The target is a VirB8 domain-containing bacterial virulence protein from Fusobacterium, possibly just one domain of it.

Target sequence: MGKDKNQKFSWKPSKPFSGNKGDFSIDNPFYDRMLSLSKSCRNWQMAFFIMALFQAGTLSAYFYLANKTKLVPYVIEIEKEKGNFYYSGRMDQVSYVADDSIIFAMLNDFVINTHSISLDKVFTYKKIKREYSFLSSEMKNKMNSDINNLNLEEKFKNKESVDVTVTSMLKNSEDIYQMNWTEKTYRNGSLVSTERKTGNFSVIQDKVNPNDIKVNPLGLIIKDYHITNDLSK

Starting nanobody, numbered sequentially along its chain: QVQLQESGGGLVQAGGSLRLSCAASGSEIEFYDNGWYRQAPGKLRELVAAITFNGSTKYADSVKGRFTISRDNAKNTVYLQMNSLKAEDTAVYYCNAKHAFSSSSPDYWGQGTQVTVSS

All structures here are computed, so every effect on binding is a prediction rather than a measurement.

The first design changes the binder's glutamate 28 to leucine and phenylalanine 53 to isoleucine. Glu28, in CDR1, grazes the target's Val122, while Phe53, in CDR2, packs against its Lys129 and Tyr132. Introducing the pair lowers predicted affinity, and no reliable pose emerges. Isoleucine may be a poor substitute for a flat ring, though either mutation could be responsible.

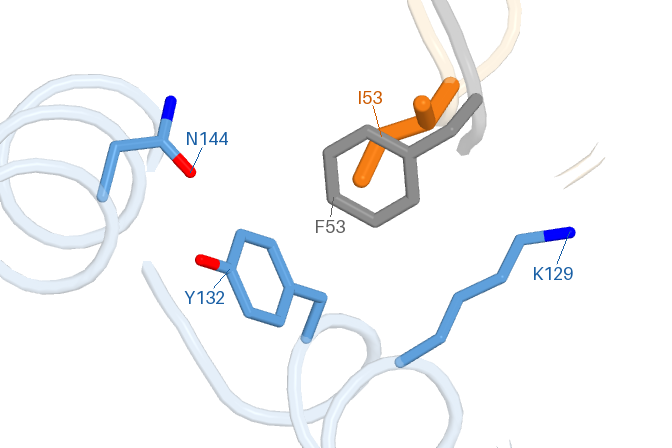
Phenylalanine 53 to isoleucine near Lys129, Tyr132 and Asn144, with the old side chain gray, the new one orange and target residues blue. Here and below, any dashes link polar atoms that lie close in one sampled model; some don't hold up in repeat predictions, and the text doesn't count them.

Next come asparagine 54 to proline and phenylalanine 101 to tryptophan. Asn54 brushes the target's Tyr132 and Lys140; Phe101, in CDR3, lies against its Tyr125, Ile128, Lys129, Tyr132 and Ile147. These make for an essentially unchanged binder in the model. Pro54 packs on Tyr132, and Trp101 hydrogen-bonds to that tyrosine but loses Lys129, so gains and losses may cancel.

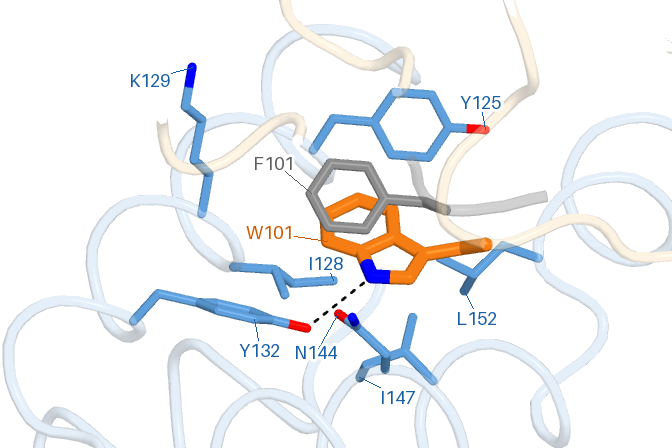
Phenylalanine 101 to tryptophan among the target's Tyr125, Ile128, Lys129, Tyr132 and Ile147.

Glutamate 28 to serine and asparagine 54 to glycine alter two residues that only skim the target, at Val122 and at Tyr132 and Lys140 respectively. Predicted binding is greatly diminished, and the nanobody cannot be placed with confidence. Such light contacts hardly explain this; glycine might make CDR2 too flexible, or Glu28's charge might matter.

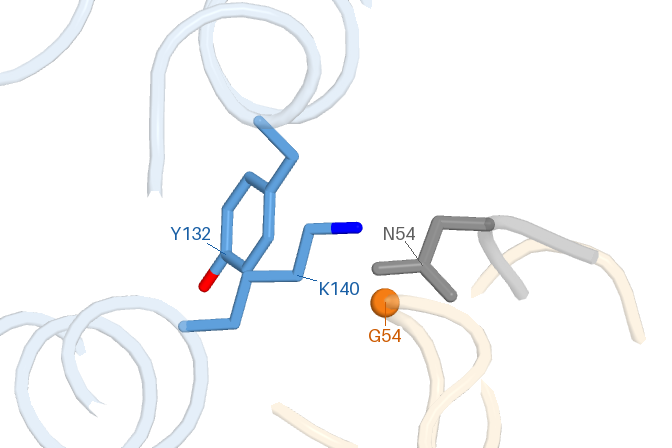
Asparagine 54 to glycine beside the target's Tyr132 and Lys140.

Within CDR1, glutamate 28 to threonine accompanies glutamate 30 to alanine. Glu28 sits at the edge of the target's Val122, and Glu30 makes a salt bridge and a backbone hydrogen bond to its Lys129. This variant is predicted to bind far worse, with no trustworthy pose. Alanine cannot form the salt bridge, a plausible cause, although two negative charges disappear together.

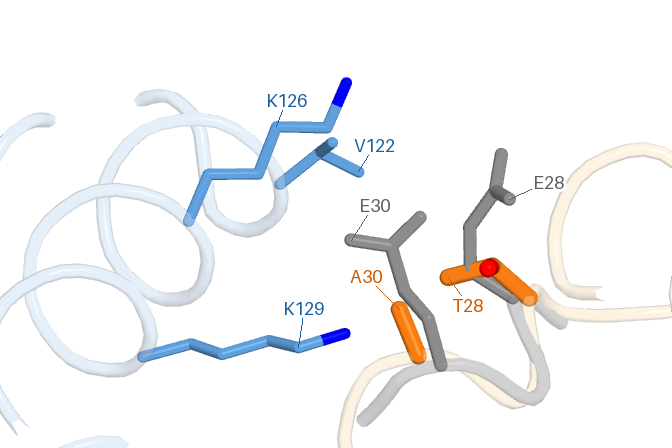
Glutamate 30 to alanine and glutamate 28 to threonine, laid onto the earlier pose near the target's Val122, Lys126 and Lys129.

Another design pairs aspartate 33 to asparagine with histidine 99 to serine. Asp33, in CDR1, has no stable partner, whereas His99, in CDR3, rests on the target's Tyr125. With these mutations, the modelled hold on the target loosens. Neither new residue makes a lasting contact, and serine is probably too short to reach the tyrosine.

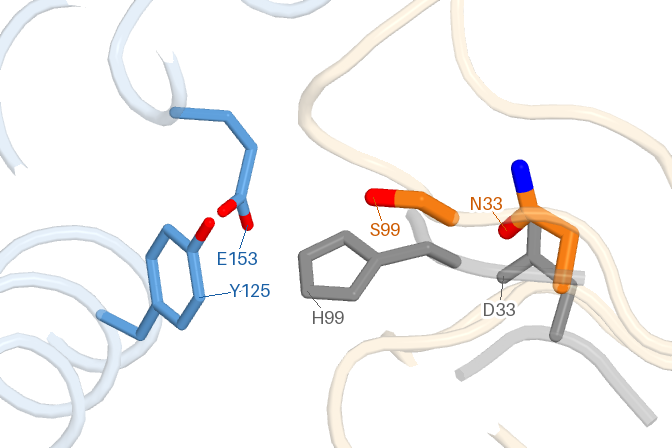
Histidine 99 to serine and aspartate 33 to asparagine, with the target's Tyr125 and Glu153.

Aspartate 33 to asparagine then appears with threonine 52 to serine, in CDR2. Neither original residue touches the target consistently. This mutant is expected to bind about as well as the working design, still the starting sequence. Both positions stay out of contact, though the binder's Phe31 picks up the target's Lys129. Asn33 thus seems tolerated, pointing to the loss of His99 as the previous design's problem.

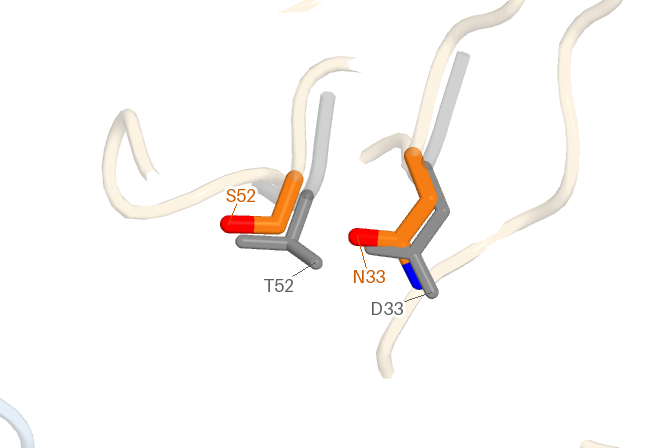
Aspartate 33 to asparagine and threonine 52 to serine, with no target residue close enough to draw.

Phenylalanine 53 to isoleucine now joins serine 103 to isoleucine. Phe53 covers the target's Lys129 and Tyr132, and Ser103, in CDR3, just reaches its Asn148. Introducing these mutations sharply decreases predicted affinity and leaves the docking uncertain. Losing the ring is again suspect, and a bulky residue at 103 may add crowding.

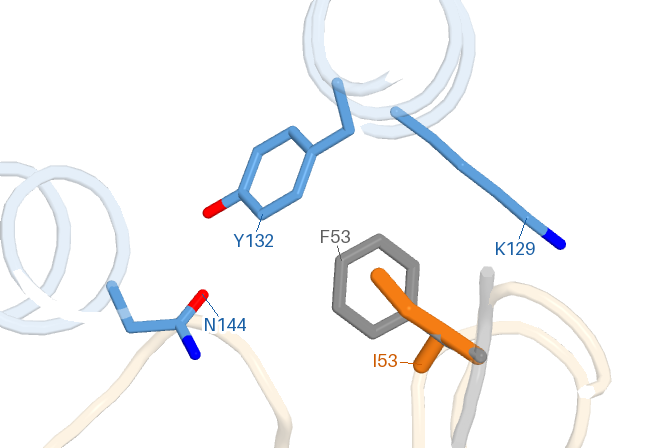
Phenylalanine 53 to isoleucine near the target's Lys129, Tyr132 and Asn144.

Phenylalanine 53 to aspartate and histidine 99 to isoleucine replace the rings lying on the target's Lys129 and Tyr132 and on its Tyr125, respectively. The computed result is a much worse binder with no settled pose. Aspartate could in principle pair with the lysine, but this surface seems to favor flat side chains against its tyrosines.

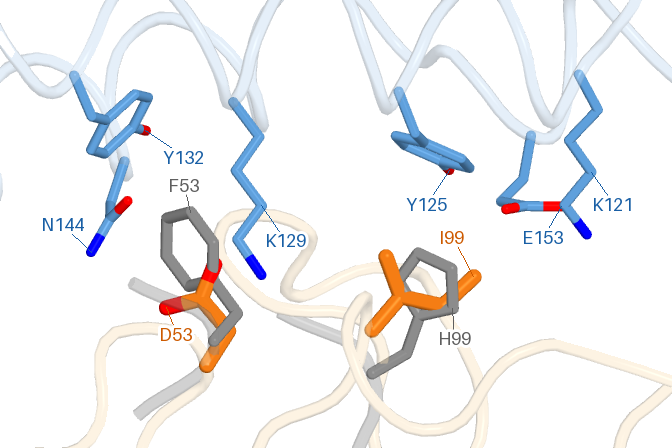
Phenylalanine 53 to aspartate and histidine 99 to isoleucine, with target residues including Tyr125, Lys129 and Tyr132.

Glutamate 28 to lysine reverses a charge beside the target's Val122, and phenylalanine 53 to serine shrinks the side chain on its Lys129 and Tyr132. Predicted binding falls steeply, and no convincing complex forms. Serine offers little packing surface, and the new lysine may be repelled by a helix bearing the target's Lys126 and Lys129.

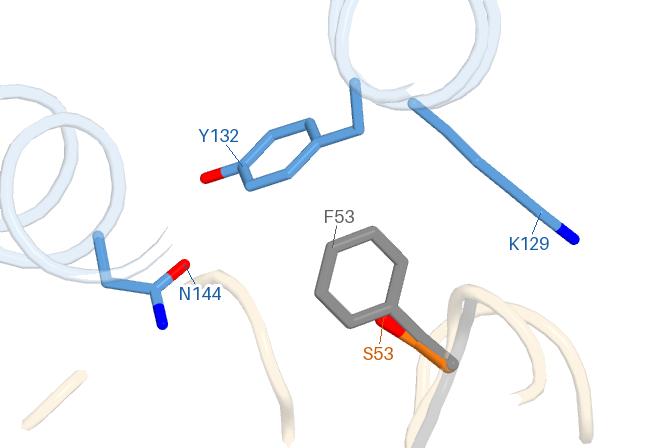
Phenylalanine 53 to serine, laid onto the earlier pose near the target's Lys129, Tyr132 and Asn144.

The next pair is phenylalanine 31 to leucine and serine 103 to tyrosine. Phe31, in CDR1, nestles against the target's Val122, Tyr125 and Lys126, while Ser103 lightly touches its Asn148. The variant is predicted to bind far worse, and its position is unresolved. Leucine may cover that patch poorly, or tyrosine may be too large at 103.

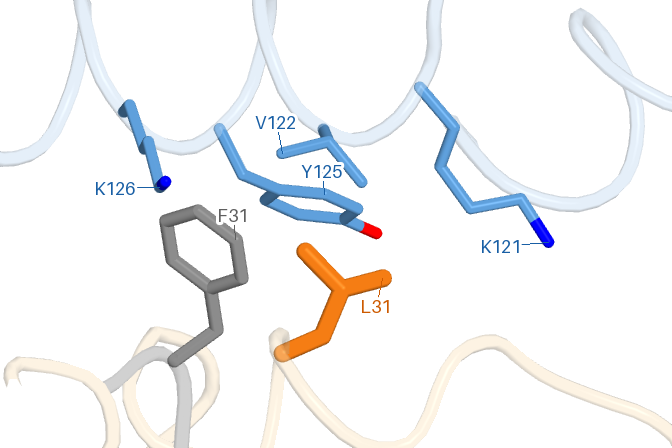
Phenylalanine 31 to leucine beside the target's Lys121, Val122, Tyr125 and Lys126.

Asparagine 54 to tryptophan comes with phenylalanine 101 to tyrosine. Asn54 borders the target's Tyr132 and Lys140, and Phe101 occupies the patch between its Tyr125 and Ile147. The predicted grip weakens. Trp54 packs on both neighbors, but Tyr101 loses Lys129, and the binder's Arg71 ends up close to that lysine. The like charges, or a hydroxyl in a greasy site, may outweigh the added packing.

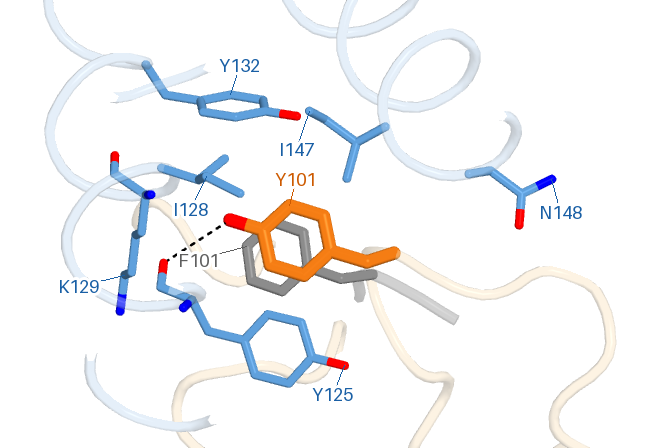
Phenylalanine 101 to tyrosine among the target's Tyr125, Ile128, Lys129, Tyr132 and Ile147.

At the same positions, with the same starting contacts, come asparagine 54 to threonine and phenylalanine 101 to leucine. This mutant is expected to bind more tightly, and it becomes the working design. Thr54 packs on the target's Tyr132, while Leu101 gives up Lys129 but keeps Tyr125, Ile128, Tyr132 and Ile147. Compact side chains may fit comfortably here, though the contacts resemble those of the proline and tryptophan design and do not explain the gain.

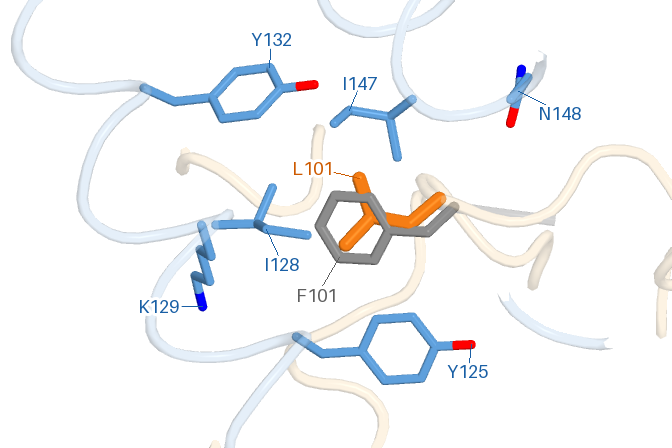
Phenylalanine 101 to leucine among the target's Tyr125, Ile128, Lys129, Tyr132 and Ile147.

From there, leucine 101 to proline is combined with serine 103 to phenylalanine. Leu101 fills that largely hydrophobic patch, and Ser103 now hydrogen-bonds through its backbone to the target's Asn148. Introducing both greatly reduces predicted affinity, leaving no dependable pose. Proline probably lacks leucine's reach and may distort CDR3, while position 103 again carries a bulky group.

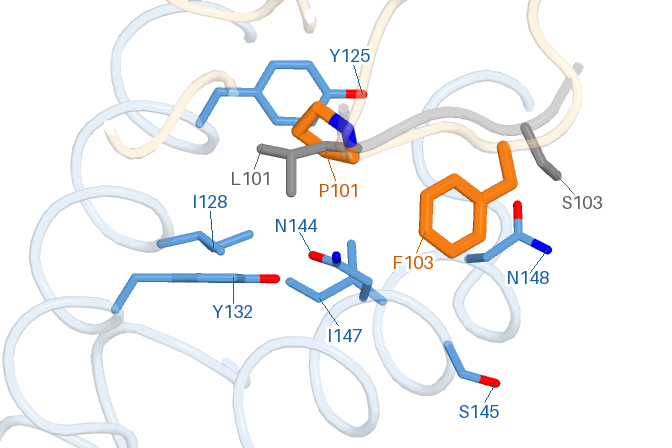
Leucine 101 to proline and serine 103 to phenylalanine, with target residues including Tyr125, Ile128, Ile147 and Asn148.

Lysine 58 to aspartate changes a CDR2 residue with no persistent contact, and serine 103 to proline changes the one bonded to the target's Asn148. They make for a better predicted binder, and both are carried forward. Pro103 packs against Asn148, and the binder's Ser102 gains packing and a hydrogen bond with the target's Glu153. Proline may brace the loop in a useful shape; Asp58 remains out of contact but could help electrostatically.

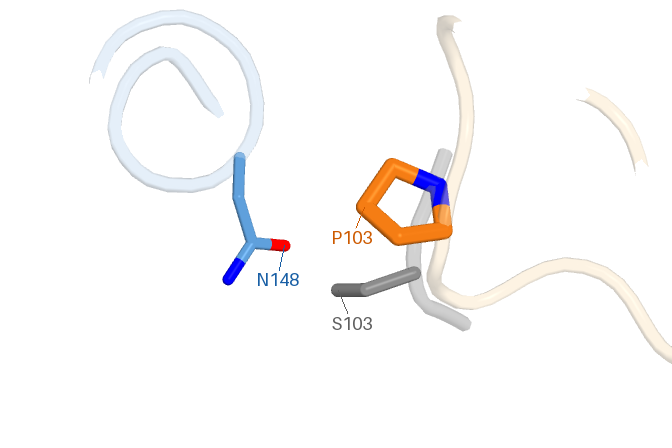
Serine 103 to proline beside the target's Asn148.

Serine 56 to aspartate, in CDR2, is paired with leucine 101 to phenylalanine. Ser56 has no regular partner, and Leu101 at this stage touches the target's Tyr125, Ile128 and Ile147. Modelled binding is enhanced, and this becomes the working design. Asp56 forms a salt bridge with the target's Lys140, and the restored Phe101 extends to Leu152, although the binder's Phe31 loses a contact with Lys129. Either the charge pair or the broader packing could account for the gain.

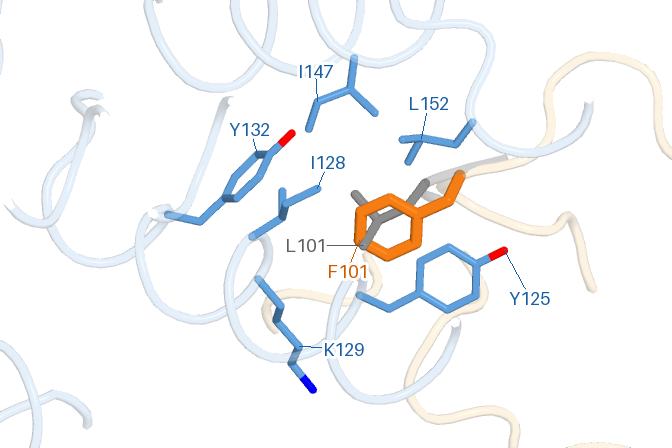
Leucine 101 to phenylalanine among the target's Tyr125, Ile128, Ile147 and Leu152.

Phenylalanine 101 to valine comes with serine 104 to leucine. Phe101 spans the target's Tyr125, Ile128, Ile147 and Leu152, and Ser104 hydrogen-bonds to its Glu153. The variant is predicted to bind far worse, without a credible pose. Valine is probably too short for the patch, and leucine has no hydroxyl to offer the glutamate.

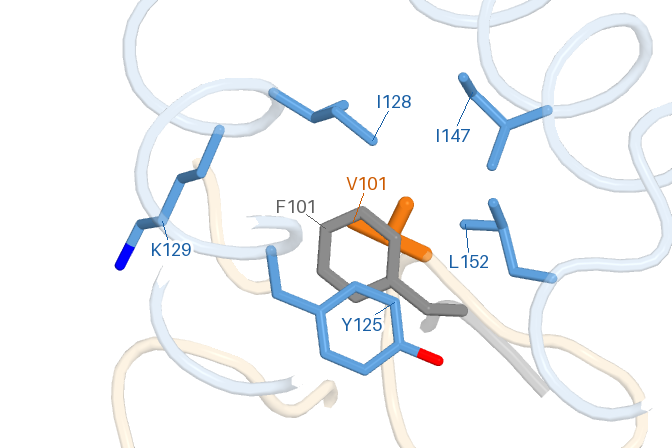
Phenylalanine 101 to valine among the target's Tyr125, Ile128, Ile147 and Leu152.

The best design overall therefore carries Thr54, Asp56, Asp58 and Pro103, with Phe101 as at the outset. It has a confidently modelled interface and is predicted to bind far better than the starting nanobody.

Final sequence: QVQLQESGGGLVQAGGSLRLSCAASGSEIEFYDNGWYRQAPGKLRELVAAITFTGDTDYADSVKGRFTISRDNAKNTVYLQMNSLKAEDTAVYYCNAKHAFSPSSPDYWGQGTQVTVSS

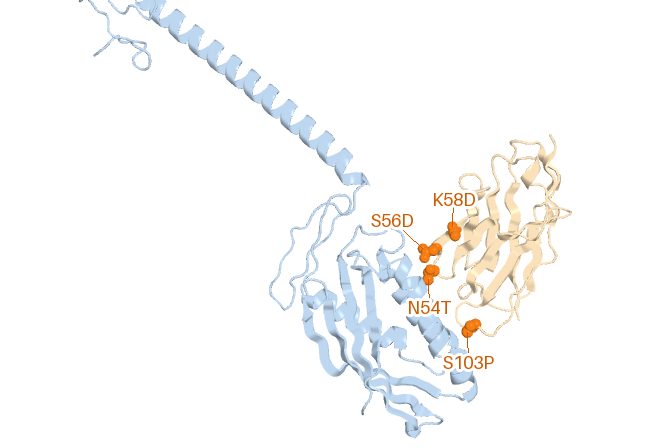
The final complex, with the target pale blue, the binder pale orange and side chains that differ from the start as orange spheres.

Against this helical surface, the predictions favor a core of rings: the binder's Phe31 on the target's Val122, Tyr125 and Lys126, Phe53 on Lys129 and Tyr132, and His99 on Tyr125. Position 101 wants a substantial hydrophobic side chain, phenylalanine or leucine, against Tyr125, Ile128 and Ile147. Around that core, they favor acidic Glu30 and Asp56 facing the target's Lys129 and Lys140, a compact threonine at 54 on Tyr132, proline at 103 on Asn148, and serines at 102 and 104 bonding to Glu153.

They disfavor giving up the rings at 31, 53 or 99, removing acidic residues at 28 or 30, shrinking 101 to valine or proline, and putting bulky side chains at 103 or 104. Since every mutation came with a partner, these preferences remain inferences, firmest where a pattern recurs, as at positions 53 and 103.